The target is a bAvd-like domain-containing protein: MSITRKLVQTYKLWHEFLAKFPKHSKHTLGTKIDLLFLETIEFIVGANYTDKIEKIISLKRASVKLDLLKFFLQISWEVKSLDNKKYISLSEKLNEIGRMLGGWIKSIK

The starting binder is a nanobody, numbered sequentially along its chain: QVQLQESGGGLVQPGGSLRLSCAASGFTFGNYFMNWVRQAPGEGREWVSSIAPRTGSTYYADSVKGRFTIARDNVKNTLYLLMDSLKSDDTAVYYCARSMVFPRDDLSYVNSWGQGTQVTVSS

Folding the sequences together gives this model.
Amino acid sequence: MSITRKLVQTYKLWHEFLAKFPKHSKHTLGTKIDLLFLETIEFIVGANYTDKIEKIISLKRASVKLDLLKFFLQISWEVKSLDNKKYISLSEKLNEIGRMLGGWIKSIK
Amino acid sequence: QVQLQESGGGLVQPGGSLRLSCAASGFTFGNYFMNWVRQAPGEGREWVSSIAPRTGSTYYADSVKGRFTIARDNVKNTLYLLMDSLKSDDTAVYYCARSMVFPRDDLSYVNSWGQGTQVTVSS
């Protein structure tokens, strides 16, 4: 399965969780996480349509956004906006996506 | 293959100090909670300390607060436990443990265990 398909599947799962996000966090943490997901998707999809130099830049930008995404998901879990099960399911998928992204960046050199 | 290998245990007198190490391999170390869990003779496993991924937040059982320090080195993929002011009650096998979440209240969240290292505190 491509990195794009895995990331979109993970976003759909997150989108289900966002619908039930606590009110106090929905328009702060929830919105920030949602934006980071979409930005990560944007840079990964965009990398498929660029030359080698611009592809590496776009993928490294995706890597930064993915790391921030993982960071804010952990915060959401720490403040109890995500329970253990929801956090584990998202984190496992994003860790796999991170391994795939790292391998893709390496393959371009 | 996930591997966790503890070292640094031994015999020490009360009031003494030890540093435990856990060498980790086979996974992205920085993505996980790393934990110390101990088991005294004839007892169940007792959570001792945890350190969070990314934020590095540390957590301690009340019985060890102020005496033990957990640390991680994400470059060397190594977890540490610095134990000071050791007491006879600290005698146990100490396990390095990996989890996705904080496992204090439910050790079933631990998904990988080391083999353990013996710490014995006696005069």

All structures and binding outcomes here are computed predictions, not measurements.

Problem: I only have budget for variants that improve binding. Does the nanobody with T55H and F102M qualify?

Solution: It doesn't; predicted binding goes down. In the binder's CDR2 loop, T55 rests against target F71 and hydrogen-bonds to target Q74, whereas the larger H55 finds no lasting contact. Binder R54 also stops packing against Q74. In CDR3, M102 still meets target W77, as F102 does. The lost contacts point toward position 55, though neither swap is tested alone. The starting design remains the baseline.

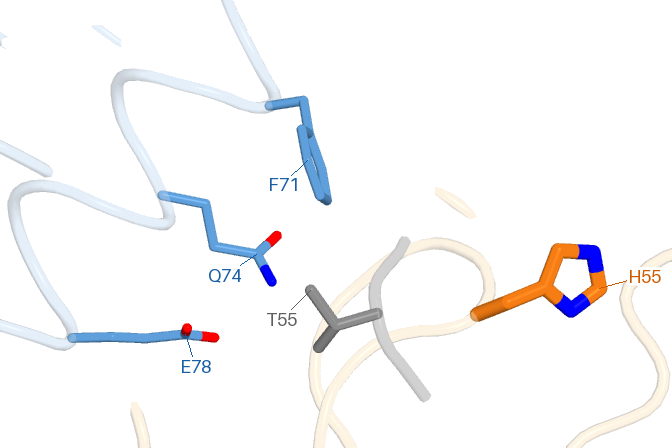
T55H beside target F71, Q74 and E78, with the old side chain gray, the new one orange and target residues blue. Throughout, dashed lines are the polar contacts of just the one model drawn; the discussion ignores those that don't recur across predictions.

Problem: Are P53T, T55L and M100R likely to strengthen binding?

Solution: No, they are predicted to weaken it greatly. In the baseline, binder P53 and T55 hydrogen-bond to target Q74, the proline through its backbone, while M100 lies against target I88 and S91. Leucine lacks threonine's hydroxyl, which may matter, but the variant cannot be placed reliably on the target, so its contacts are unknown.

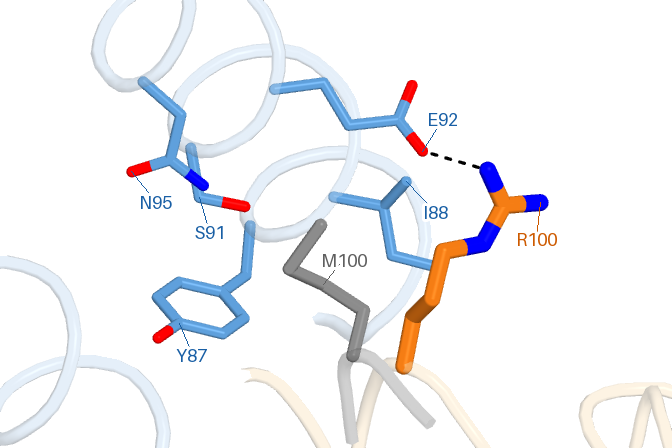
M100R near target I88, S91 and E92.

Problem: Are T55Y and V101Y harmful or helpful to the complex?

Solution: Very harmful, by prediction. Binder V101 nestles among target W77, N84, Y87 and I88, and T55 fits beside target F71. Tyrosine may be too bulky for either place, although no dependable model of the complex emerges to show it.

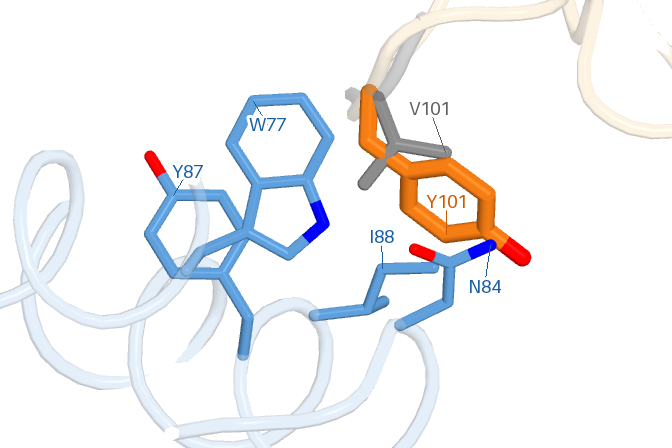
V101Y, overlaid on the baseline pose, among target W77, N84, Y87 and I88.

Problem: Do N31Q, A52K and R54E earn a place in a budget reserved for improvements?

Solution: They don't; computed binding falls steeply, with no clear docking position. Binder N31 ordinarily hydrogen-bonds to target N95, and A52 only grazes target Q74 and E78. Binder R54 sits near the similarly charged target K70, so glutamate looks attractive there. Any benefit may be outweighed by fitting a long lysine into alanine's space.

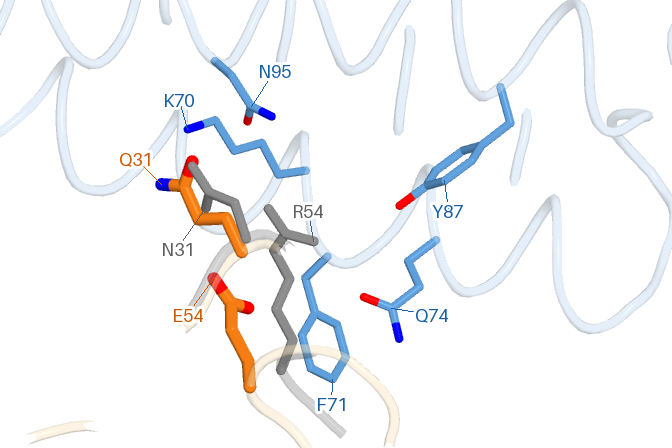
R54E and N31Q, overlaid on the baseline pose, with target K70, Q74 and N95.

Problem: Is the combination of N31Q, P53H and F102Y likely to tighten binding?

Solution: No, the prediction is about neutral. Binder Q31 touches target N95 but loses the hydrogen bond, H53 bonds to target Q74, and Y102 keeps an aromatic ring against target W77. Binder R54 and T55 gain backbone hydrogen bonds to Q74, so gains and losses may cancel. The baseline stays.

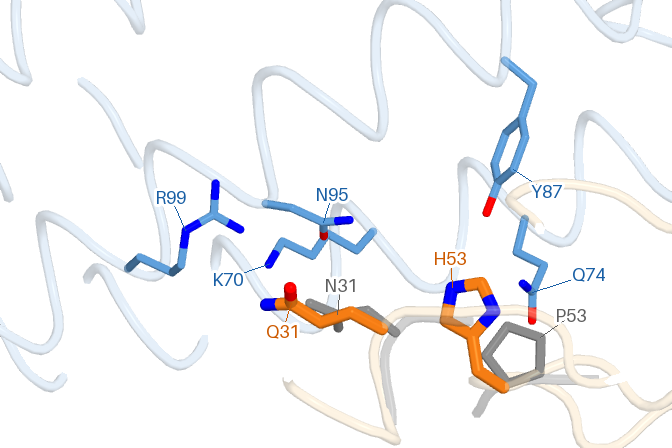
N31Q and P53H with target Q74 and N95.

Problem: Do F33Q and Y109F help or harm the complex?

Solution: They harm the modelled complex badly, leaving its arrangement uncertain. Binder F33, in CDR1, leans on target W77, and Y109 on target I88. The swaps remove an aromatic ring from the first position and a hydroxyl from the second, and either loss could contribute.

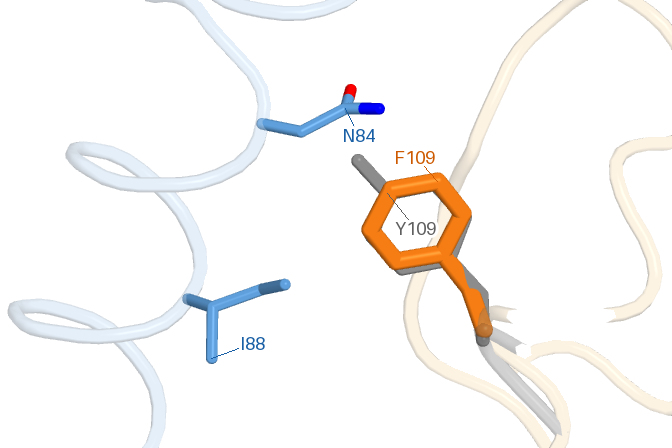
Y109F, overlaid on the baseline pose, beside target N84 and I88.

Problem: I can only afford improvements. Does a variant with M100R, F102P and S108Y qualify?

Solution: It qualifies; predicted binding goes up. Binder R100 keeps methionine's contact with target I88 and trades the one with S91 for a salt bridge to E92. Binder P102 still meets target W77, and Y108 makes no lasting contact. Binder F33 gains packing against target Q74, while P53 and T55 lose their hydrogen bonds to it. The charge pair or a loop stiffened by proline could explain the gain. All three swaps enter the baseline.

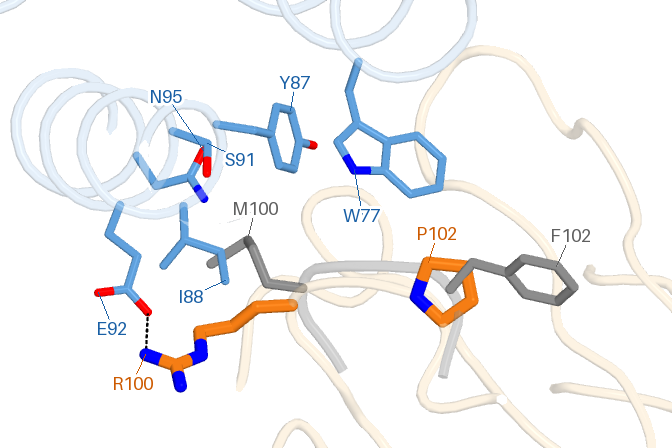
M100R and F102P with target W77, I88 and E92.

Problem: Are R54I and P102F likely to strengthen binding?

Solution: No, much weaker binding is expected, and the variant has no reliable placement. Binder R54 lies along target K70 and F71 and, in this baseline, hydrogen-bonds to target N95, which isoleucine's side chain cannot do. Restoring F102 may also loosen CDR3.

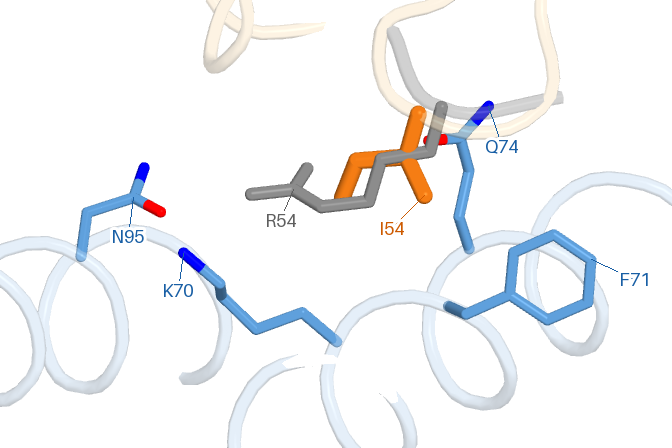
R54I near target K70, F71, Q74 and N95.

Problem: Is pairing R54Y with T55N harmful or helpful?

Solution: Strongly harmful, as computed. Binder Y54 retains contact with target K70 and the bond to N95, but exchanges F71 for Q74. Binder N55, like threonine, touches target F71 and bonds to E78. It adds a bond to Q74, though both it and binder F33 stop packing there. These modest shifts do not readily explain so large a drop.

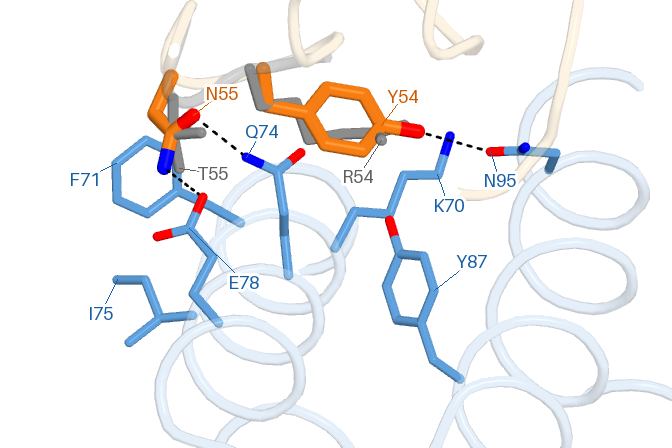
R54Y and T55N with target K70, F71, Q74, E78 and N95.

Problem: If only stronger binders get funded, do V101I and P102Y make the cut?

Solution: They don't; modelled binding drops sharply. Binder I101 touches the same target residues as valine, and Y102 stays against target W77. Binder P53 and T55 even regain bonds to target Q74, while F33 loses touch with it. The contacts leave this result unexplained.

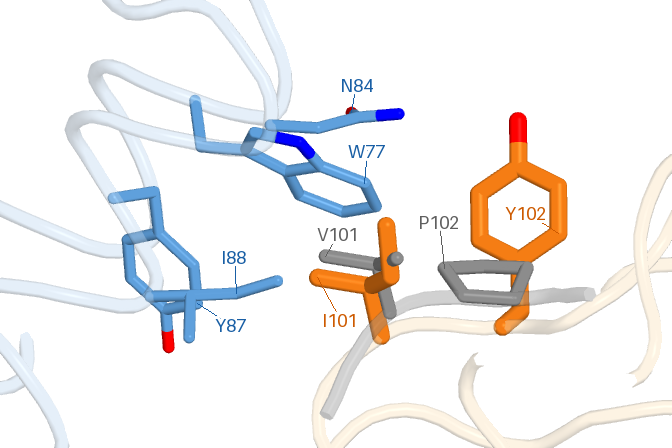
V101I and P102Y among target W77, N84, Y87 and I88.

Problem: Should I expect V101W and Y109R to strengthen binding?

Solution: No, the prediction is far weaker, with no trustworthy binding geometry. Tryptophan may overfill valine's niche between target W77 and I88, and arginine brings a charge to where binder Y109 covers the nonpolar I88.

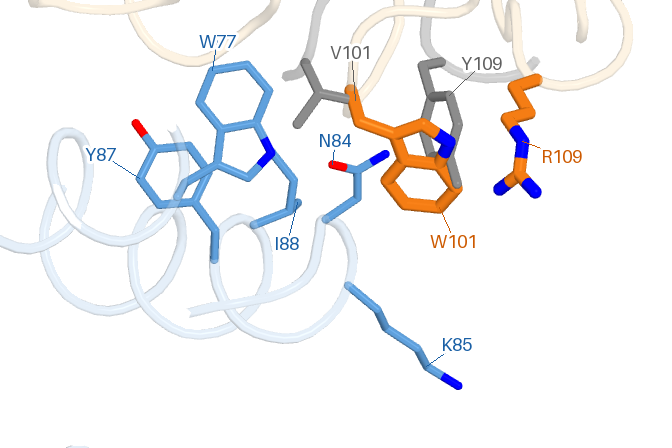
V101W and Y109R near target W77, N84, K85 and I88.

Problem: Are R54L, R100W and V101S harmful or helpful to the complex?

Solution: Predicted to be very harmful. The new contacts cannot be established, but leucine lacks arginine's hydrogen-bonding group, tryptophan cannot form the salt bridge to target E92, and serine offers little to the largely hydrophobic patch around binder V101. Any of these could be responsible.

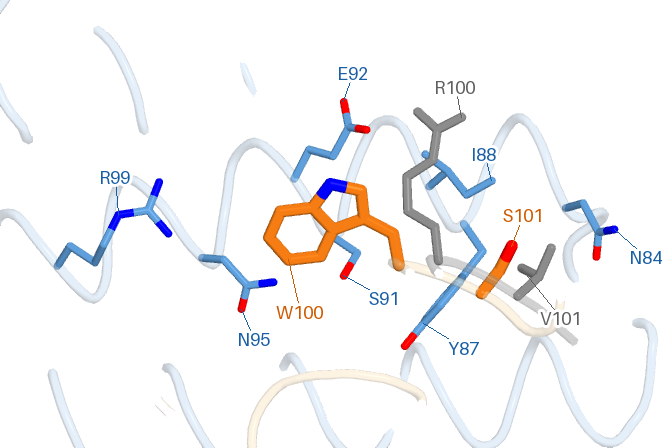
R100W and V101S with target Y87, I88 and E92.

Problem: My budget covers only gains in binding. Do Y59I and P102I qualify?

Solution: They don't; computed binding goes far down, and no convincing pose emerges. In the baseline, binder Y59 just brushes target W77 and E78, and P102 sits against W77. Branched isoleucines may fit poorly around that ring or reshape the loops.

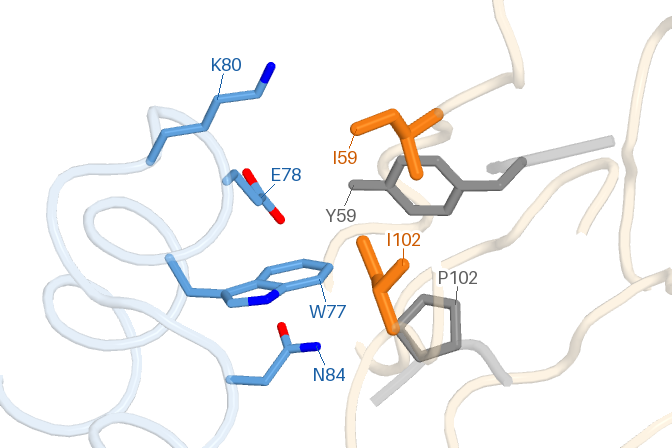
P102I and Y59I around target W77 and E78.

Problem: Are R100Y and Y108S likely to strengthen binding?

Solution: Yes, that is the prediction. Binder Y100 gives up the salt bridge but spreads across target I88, S91 and E92, suggesting that the charge pair is dispensable. Binder position 108 has no stable contact either way. Target Q74 regains hydrogen bonds with binder P53 and R54 while losing F33. Both swaps pass into the baseline.

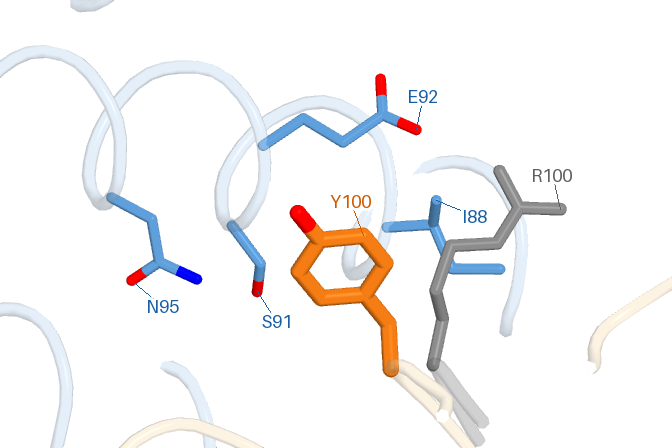
R100Y beside target I88, S91 and E92.

Problem: Do R54G, S57N and P102N hurt or help the complex?

Solution: They hurt it severely in the model, which settles on no clear orientation. Glycine removes the side chain that reaches target K70, F71 and Q74. One asparagine replaces binder S57, which skims target E78, and another puts a polar group where P102 meets target W77. Lost packing and floppier loops are plausible causes.

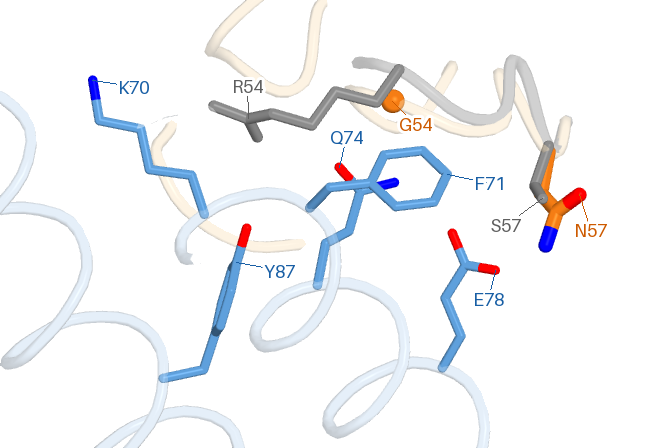
R54G and S57N, overlaid on the baseline pose, with target K70, F71, Q74 and E78.

Problem: With funds only for better binding, are R54Q and Y100P worth making?

Solution: They are; predicted binding rises. Binder Q54 keeps arginine's contacts with target K70, F71 and Q74 without placing a positive charge beside K70. Binder Q54 and T55 gain backbone hydrogen bonds to Q74 as P53 loses its own. Binder P100 retains only target I88, while Y109 gains a bond to target N84. Relieved repulsion and a firmer CDR3 may both contribute, and both swaps are kept.

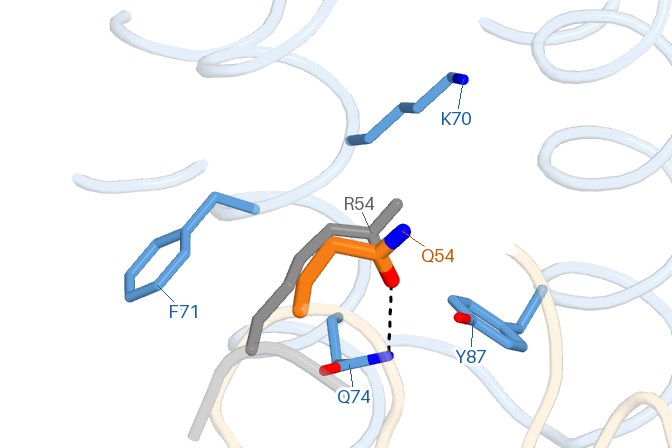
R54Q beside target K70, F71 and Q74.

That round gives the best design overall, which differs from the start by R54Q, M100P and F102P and is predicted to bind far better: QVQLQESGGGLVQPGGSLRLSCAASGFTFGNYFMNWVRQAPGEGREWVSSIAPQTGSTYYADSVKGRFTIARDNVKNTLYLLMDSLKSDDTAVYYCARSPVPPRDDLSYVNSWGQGTQVTVSS

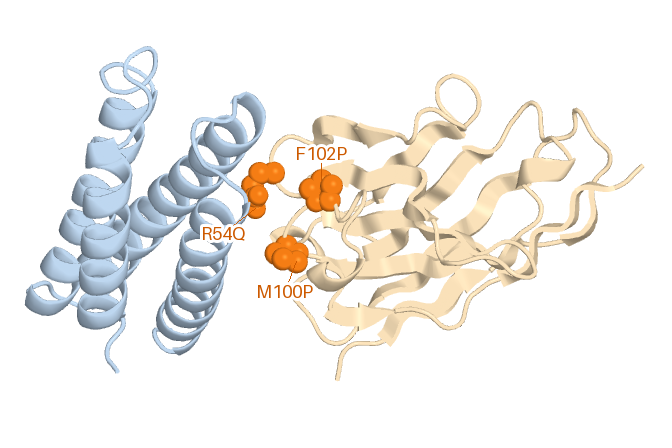
The whole final complex, with the target pale blue, the binder pale orange and the R54Q, M100P and F102P side chains as orange spheres.

Against this target, the predictions favor a CDR2 that hydrogen-bonds to target Q74 and E78 while covering F71: neutral, polar glutamine at binder position 54, threonine at 55 and serine at 57. In CDR3 they favor compact, nonpolar side chains, with V101 between prolines, against target W77, Y87 and I88. Position 100 also accepts arginine or tyrosine, both of which reach I88. The binder's aromatic F33 and Y59 meet target W77, and Y109 covers I88 and bonds to N84.

Because every round combines swaps, the cautions are tentative. The predictions argue against larger residues at binder position 55, replacing V101, putting hydrophobic residues or glycine at 54, and altering the aromatics at 33, 59 and 109.